# Refining a nanobody against a YdhG-like protein

The surface this nanobody covers is made largely of helices in the C-terminal part of its target, a YdhG-like domain-containing protein from Balneolaceae. Exposed hydrophobic side chains lie there among polar and charged ones. Every verdict on binding comes from judging predicted structures, so structures and outcomes alike are computed, not measured.

Target sequence: MHEIEHSGVKEKFSGYPDHIRPKMDRLRELIYEVADQTEGVGELEETLKWSEPAYLTKRPKSGTTVRIDWKEKNPEQIGVYVSCNTSLIESYRTMFRDELNFEGNRAILLPADAPLPEKELRICLQMALRYHLDKKK

Starting nanobody: QVQLQESGGGLVQAGGSLRLSCAASGTTRSIILMGWYRQAPGKEREFVATIINERNIVYADSVKGRFTISRDNAKNTVYLQMNSLKPEDTAVYYCAVVAWRGPLAVYWGQGTQVTVSS

Residues are numbered sequentially along each chain, without an antibody numbering scheme. Each step alters the template, meaning the best design up to that point, and is compared with it. Changes are always in the binder.

## CDR2 and the flanking contacts

Step 1 combines T50E, I52Y and N56T in CDR2, after which the binder is predicted to bind far more loosely. In the template, Thr50 rests against target Ile123, Ile52 against Gln126, and Asn56 meets Thr38 and hydrogen-bonds to the Glu39 backbone. The variant cannot be placed reliably. A charge beside hydrophobic Ile123 could be costly, as could a bulky tyrosine, but these effects are not separable.

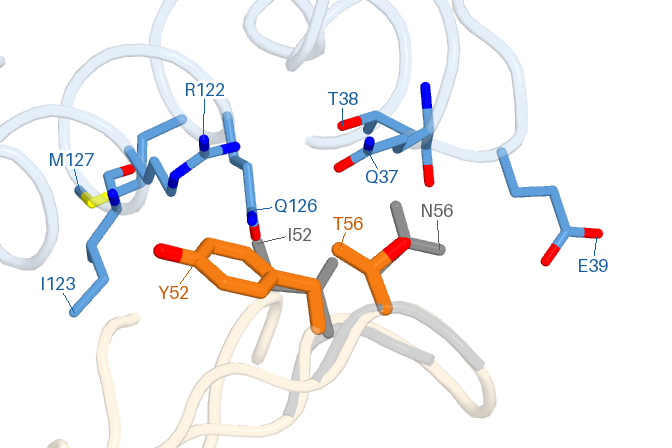
I52Y and N56T, laid onto the earlier pose near target Thr38, Glu39, Ile123 and Gln126, with old side chains gray, new ones orange and target residues blue. Dashes in these pictures mark polar contacts in a single prediction; some don't hold up in repeat predictions, and the text doesn't count them.

Step 2 pairs I52A with R55I, and the variant is predicted to bind far tighter than the template. Ala52 only grazes target Gln126, while Ile55 gives up the arginine's salt bridge with Glu39 and brushes Gln37.

The whole binder shifts. Its Leu33 reaches target Ile123, and its framework Tyr37 lies against Met95 and hydrogen-bonds to that residue's backbone. Binder Phe47 and Thr50 leave Ile123, and Glu44 escapes the like charge of target Asp98. The gain probably reflects this new seating, though neither change can claim it alone. Both are carried forward.

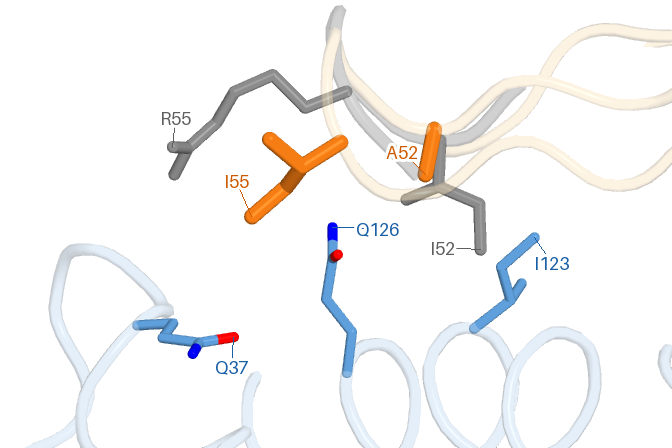
I52A and R55I near target Gln37, Ile123 and Gln126, with the old binder laid onto the new pose.

Step 3 makes N56L and W100D, and binding is expected to be much poorer. In the template, Asn56 now hydrogen-bonds to target Gln126, which a leucine side chain cannot do. In CDR3, Trp100 covers target Tyr131, Asp134 and Lys135, so aspartate would remove a ring and bring acid near acid. Either could matter, but no dependable pose emerges to check.

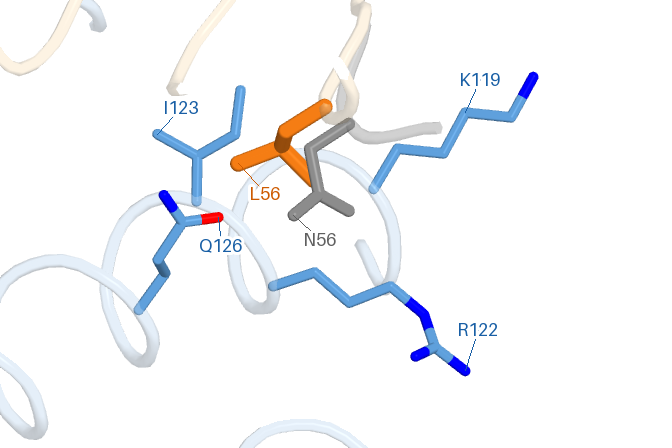
N56L, laid onto the earlier pose beside target Arg122, Ile123 and Gln126.

Step 4 tests V106I in CDR3, and the prediction suggests poorer binding. Val106 touches target Thr94. Isoleucine also reaches Ser91, and binder Thr50 picks up target Phe96. These added contacts do not explain the loss, and the template keeps valine.

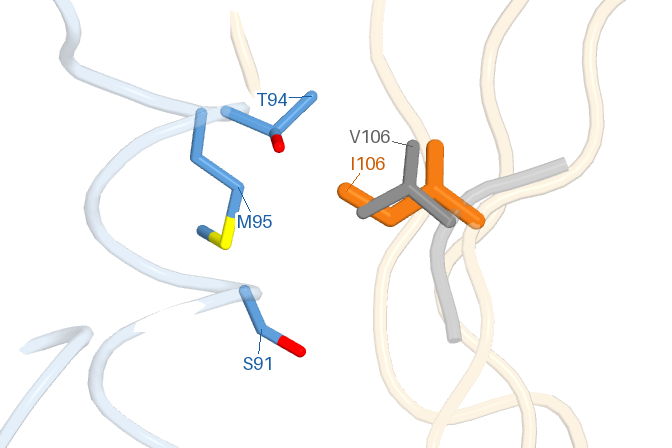
V106I beside target Ser91, Thr94 and Met95.

Step 5, N53Y in CDR2, seems to hurt predicted binding. Asn53 hydrogen-bonds to target Gln126. Tyrosine instead spreads over Gln126, Arg130 and Asp134 and bonds to Asp134, while further contacts appear elsewhere. Since this change stands alone, a reasonable inference is that the compact amide and its bond to Gln126 suit this polar spot better than a broad ring.

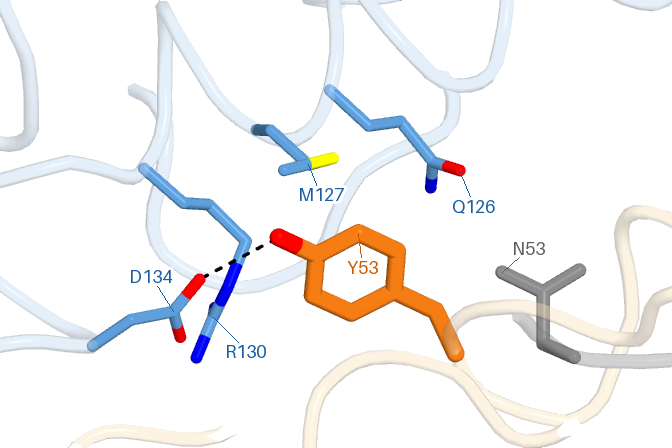
N53Y among target Gln126, Arg130 and Asp134.

## Around CDR3 and the target's C-terminal helix

Step 6 introduces W100F, after which the binder is predicted to bind tighter. Phenylalanine meets the same target residues as tryptophan: Tyr131, Asp134 and Lys135. The contacts alone leave the gain unexplained, but the smaller ring may fit more easily between the tyrosine and the lysine's hydrocarbon stem. Phe100 enters the template.

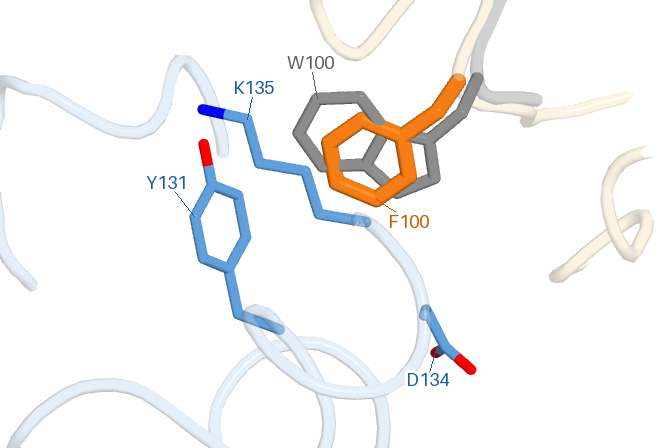
W100F against target Tyr131, Asp134 and Lys135.

Step 7 makes V58L in CDR2, and the variant is expected to bind more weakly than the template. Val58 touches target Lys119, Glu120 and Ile123. Leucine trades Ile123 for Phe96, while binder Phe47 loses Phe96 and Ile55 loses target Gln37. The longer side chain may be displacing its neighbours.

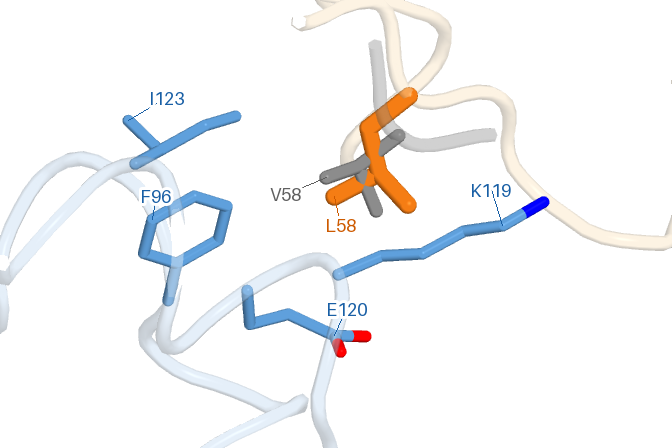
V58L near target Phe96, Lys119, Glu120 and Ile123.

With F100G in step 8, binding is predicted to be much poorer. Glycine loses the ring's contacts with target Tyr131 and Lys135 and only skims Asp134 and Lys137. Binder Gly102 and Leu104 form new backbone hydrogen bonds, but Leu104 leaves target Leu88 and Asn53 loses its bond to Gln126. The ring apparently both covers the surface and helps hold the loop in place.

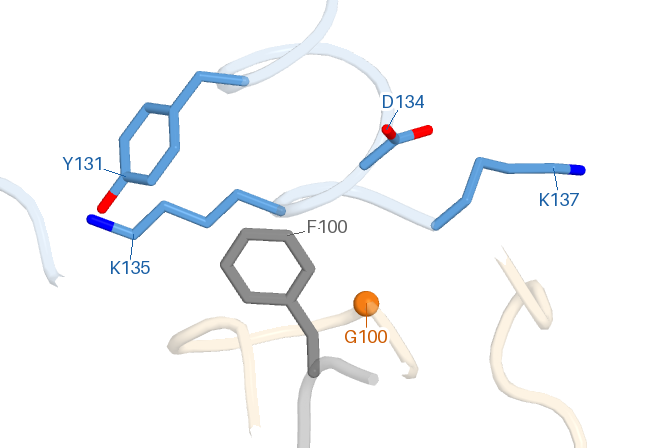
F100G near target Tyr131, Asp134, Lys135 and Lys137.

Step 9 joins F100W to L104V in CDR3, and the modelling suggests much poorer binding. Tryptophan keeps the ring's partners and adds a hydrogen bond to the target's Lys135 backbone. Val104 leaves target Leu88 for Ser91, with backbone bonds to Ser87 and Ser91, and the bond from Asn53 to Gln126 disappears. Step 6 already favors phenylalanine, but this larger drop suggests that shortening Leu104 costs something too.

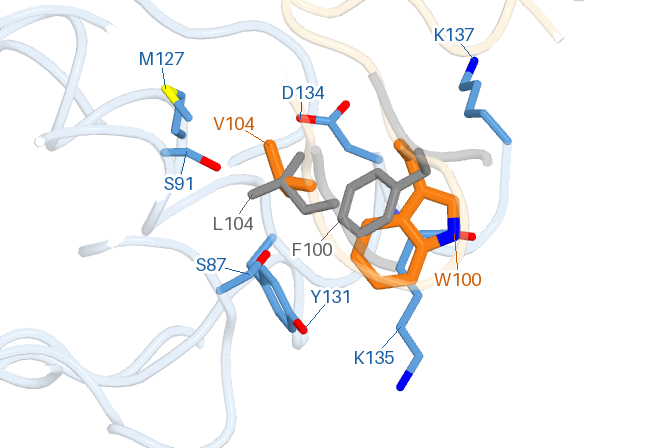
F100W and L104V near target Ser87, Ser91, Tyr131 and Lys135.

Step 10 combines I32L, A52G and L104V, which seem to hurt predicted binding badly. In the template, Ile32 of CDR1 touches target Asp134, Ala52 grazes Gln126 and Leu104 meets Leu88. The variant's position is too uncertain to read contacts from. Val104 again accompanies a large loss, though a reshaped residue 32 or a more flexible CDR2 could contribute.

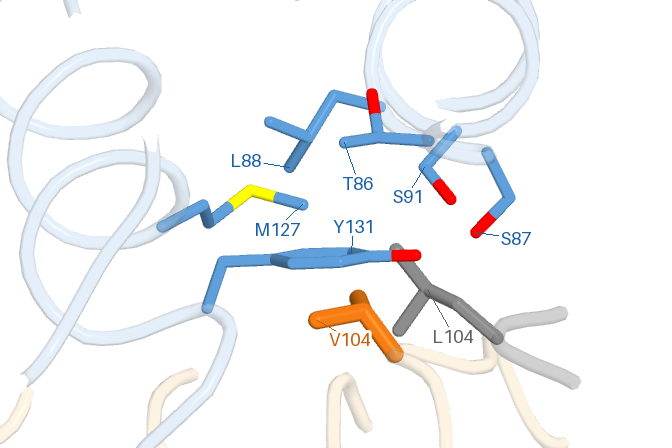
L104V near target Ser87, Leu88 and Ser91.

## CDR1 and its partner loops

Step 11 makes I32V, N56S and V106G, after which the binder is expected to bind more loosely. Val32 keeps target Asp134 and adds Met127, and Ser56 preserves the hydrogen bond to Gln126. Gly106, however, loses Ser91 and hardly reaches Thr94. The salt bridge from binder Glu44 to target Arg97 also goes, as do the contacts of Ile55 with Gln37 and Val58 with Ile123. Thinner packing is a plausible cause, but no change is isolated.

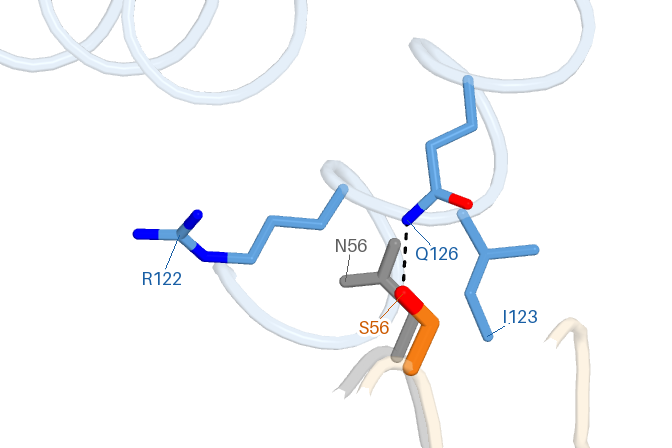
N56S beside target Arg122, Ile123 and Gln126.

Step 12 brings S30G, I32T and F100Y, and the variant is predicted to bind far more weakly than the template. Gly30, like the serine, only brushes the target's end. Thr32 still meets target Asp134 and Tyr100 keeps the ring's partners, although Ile55 loses Gln37. So little difference hardly explains the drop. The new hydroxyls may be paying a price for burial.

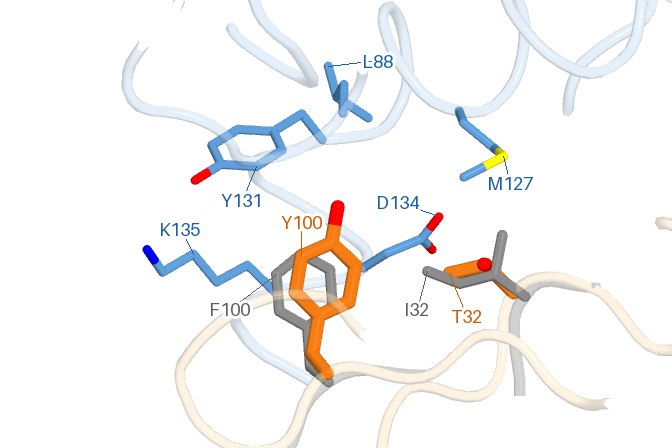
F100Y and I32T near target Tyr131, Asp134 and Lys135.

If S30W and N56D are made, as in step 13, binding is expected to be much poorer. Trp30 turns a glancing touch on target Lys137 into a fuller contact. Asp56 loses the hydrogen bond to Gln126 and sits only loosely by Arg122 and Ile123, while Ile55 again leaves Gln37. Aspartate lacks asparagine's hydrogen-bond donor, which may matter, but the tryptophan could share the blame.

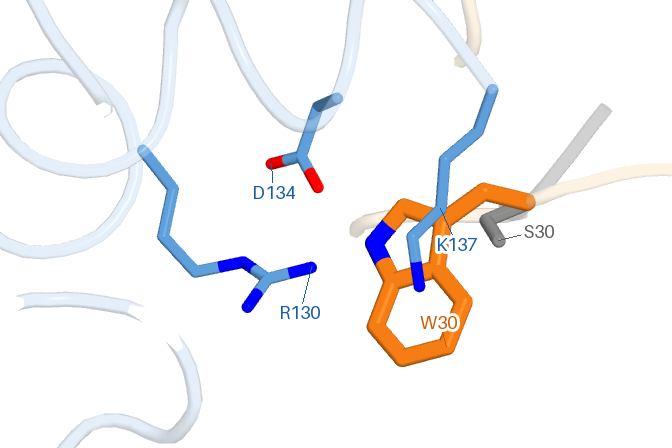
S30W near target Arg130, Asp134 and Lys137.

Step 14 tests L33V, V58A and P103R, and the prediction suggests better binding. In CDR1, Val33 keeps target Met95 and Ile123 and adds Met127. Ala58 gives up Ile123 but stays against Lys119 and Glu120, and binder Asn56 gains Arg122. In CDR3, where Pro103 has no consistent partner, arginine forms a salt bridge with target Glu90. Closer seating and the new charge pair could both help, and all three changes join the template.

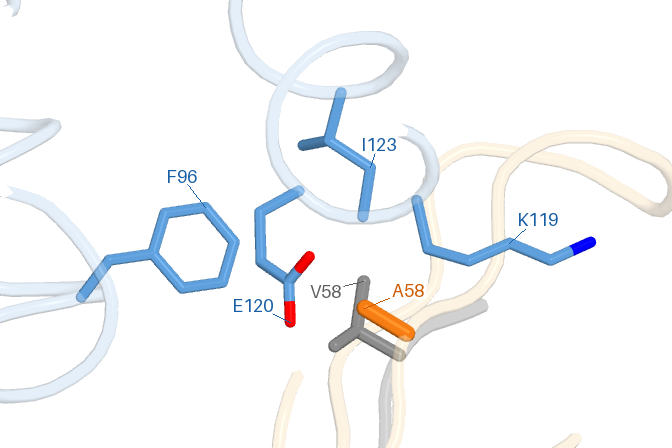
V58A near target Phe96, Lys119, Glu120 and Ile123.

Step 15, R29H in CDR1, seems not to matter for predicted binding. Both side chains lie against target Lys137, and the hydrogen bond moves from the backbone of Lys135 to that of Lys137. This edge appears to accept either arrangement, and Arg29 stays.

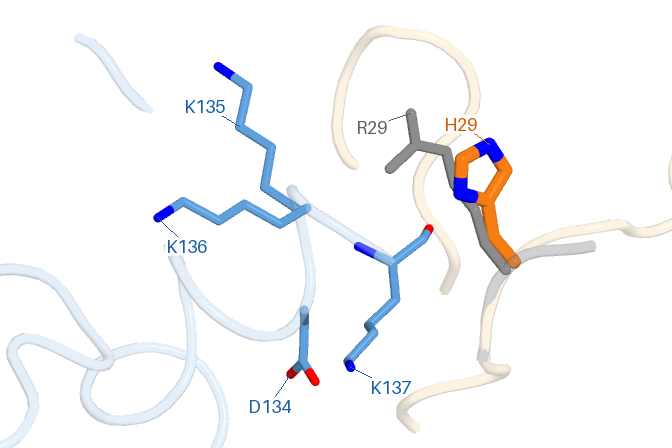
R29H beside target Lys135 and Lys137.

Step 16 combines N53L, N56V and V106S, after which the binder is predicted to bind far more loosely. Neither leucine nor valine can supply the side-chain hydrogen bonds that the asparagines make to target Gln126. Serine also offers less surface than Val106 to Ser91 and Thr94. These explanations remain inferences, as the variant finds no trustworthy placement.

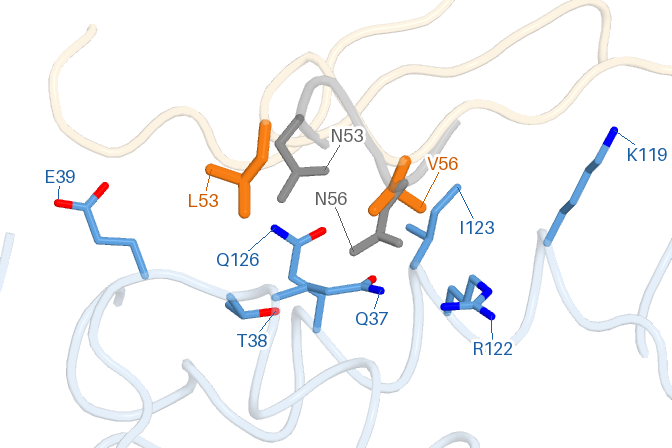
N53L and N56V, laid onto the earlier pose near target Arg122, Ile123 and Gln126.

## What the target wants from a binder

The best design is the template from step 14, carrying L33V, I52A, R55I, V58A, W100F and P103R. It is predicted to bind far better than the starting nanobody, and its interface is modelled with confidence.

Final nanobody: QVQLQESGGGLVQAGGSLRLSCAASGTTRSIIVMGWYRQAPGKEREFVATIANEINIAYADSVKGRFTISRDNAKNTVYLQMNSLKPEDTAVYYCAVVAFRGRLAVYWGQGTQVTVSS

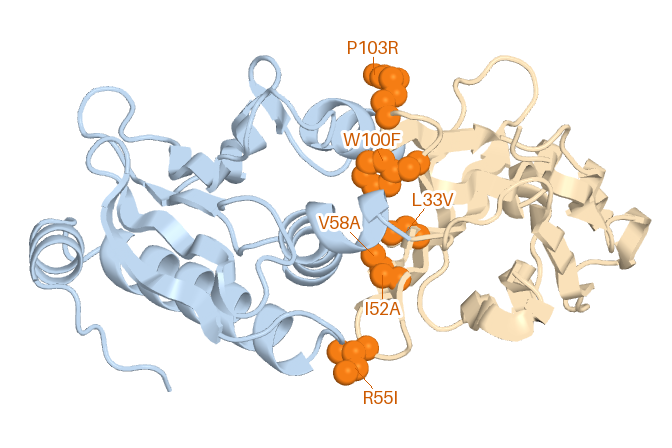
The whole final complex, with the target pale blue, the binder pale orange and side chains that differ from the start shown as orange spheres.

The predictions favor hydrophobic cover of modest size. Binder Val33 meets target Met95, Ile123 and Met127, with Val98 and framework Tyr37 also on Met95 and Phe47 on Phe96. The clearest preference is at binder position 100, against target Tyr131 and Lys135, where phenylalanine beats tryptophan and far outdoes glycine. Valine is preferred to isoleucine at 106, and leucine at 104 appears useful for reaching target Leu88.

Around this patch, the predictions favor matched polar partners: binder Asn53 and Asn56 on target Gln126, Arg103 opposite Glu90, and Glu44 opposite Arg97. Small residues at binder positions 52 and 58 also belong to improved designs, although their benefit, like that of Arg103, is seen only in combination.

The models argue against extra bulk at binder positions 53, 58 and 106, against removing the ring at 100 and, less certainly, against giving up the hydrogen bonds to target Gln126. On this surface, added contacts do not by themselves bring tighter predicted binding.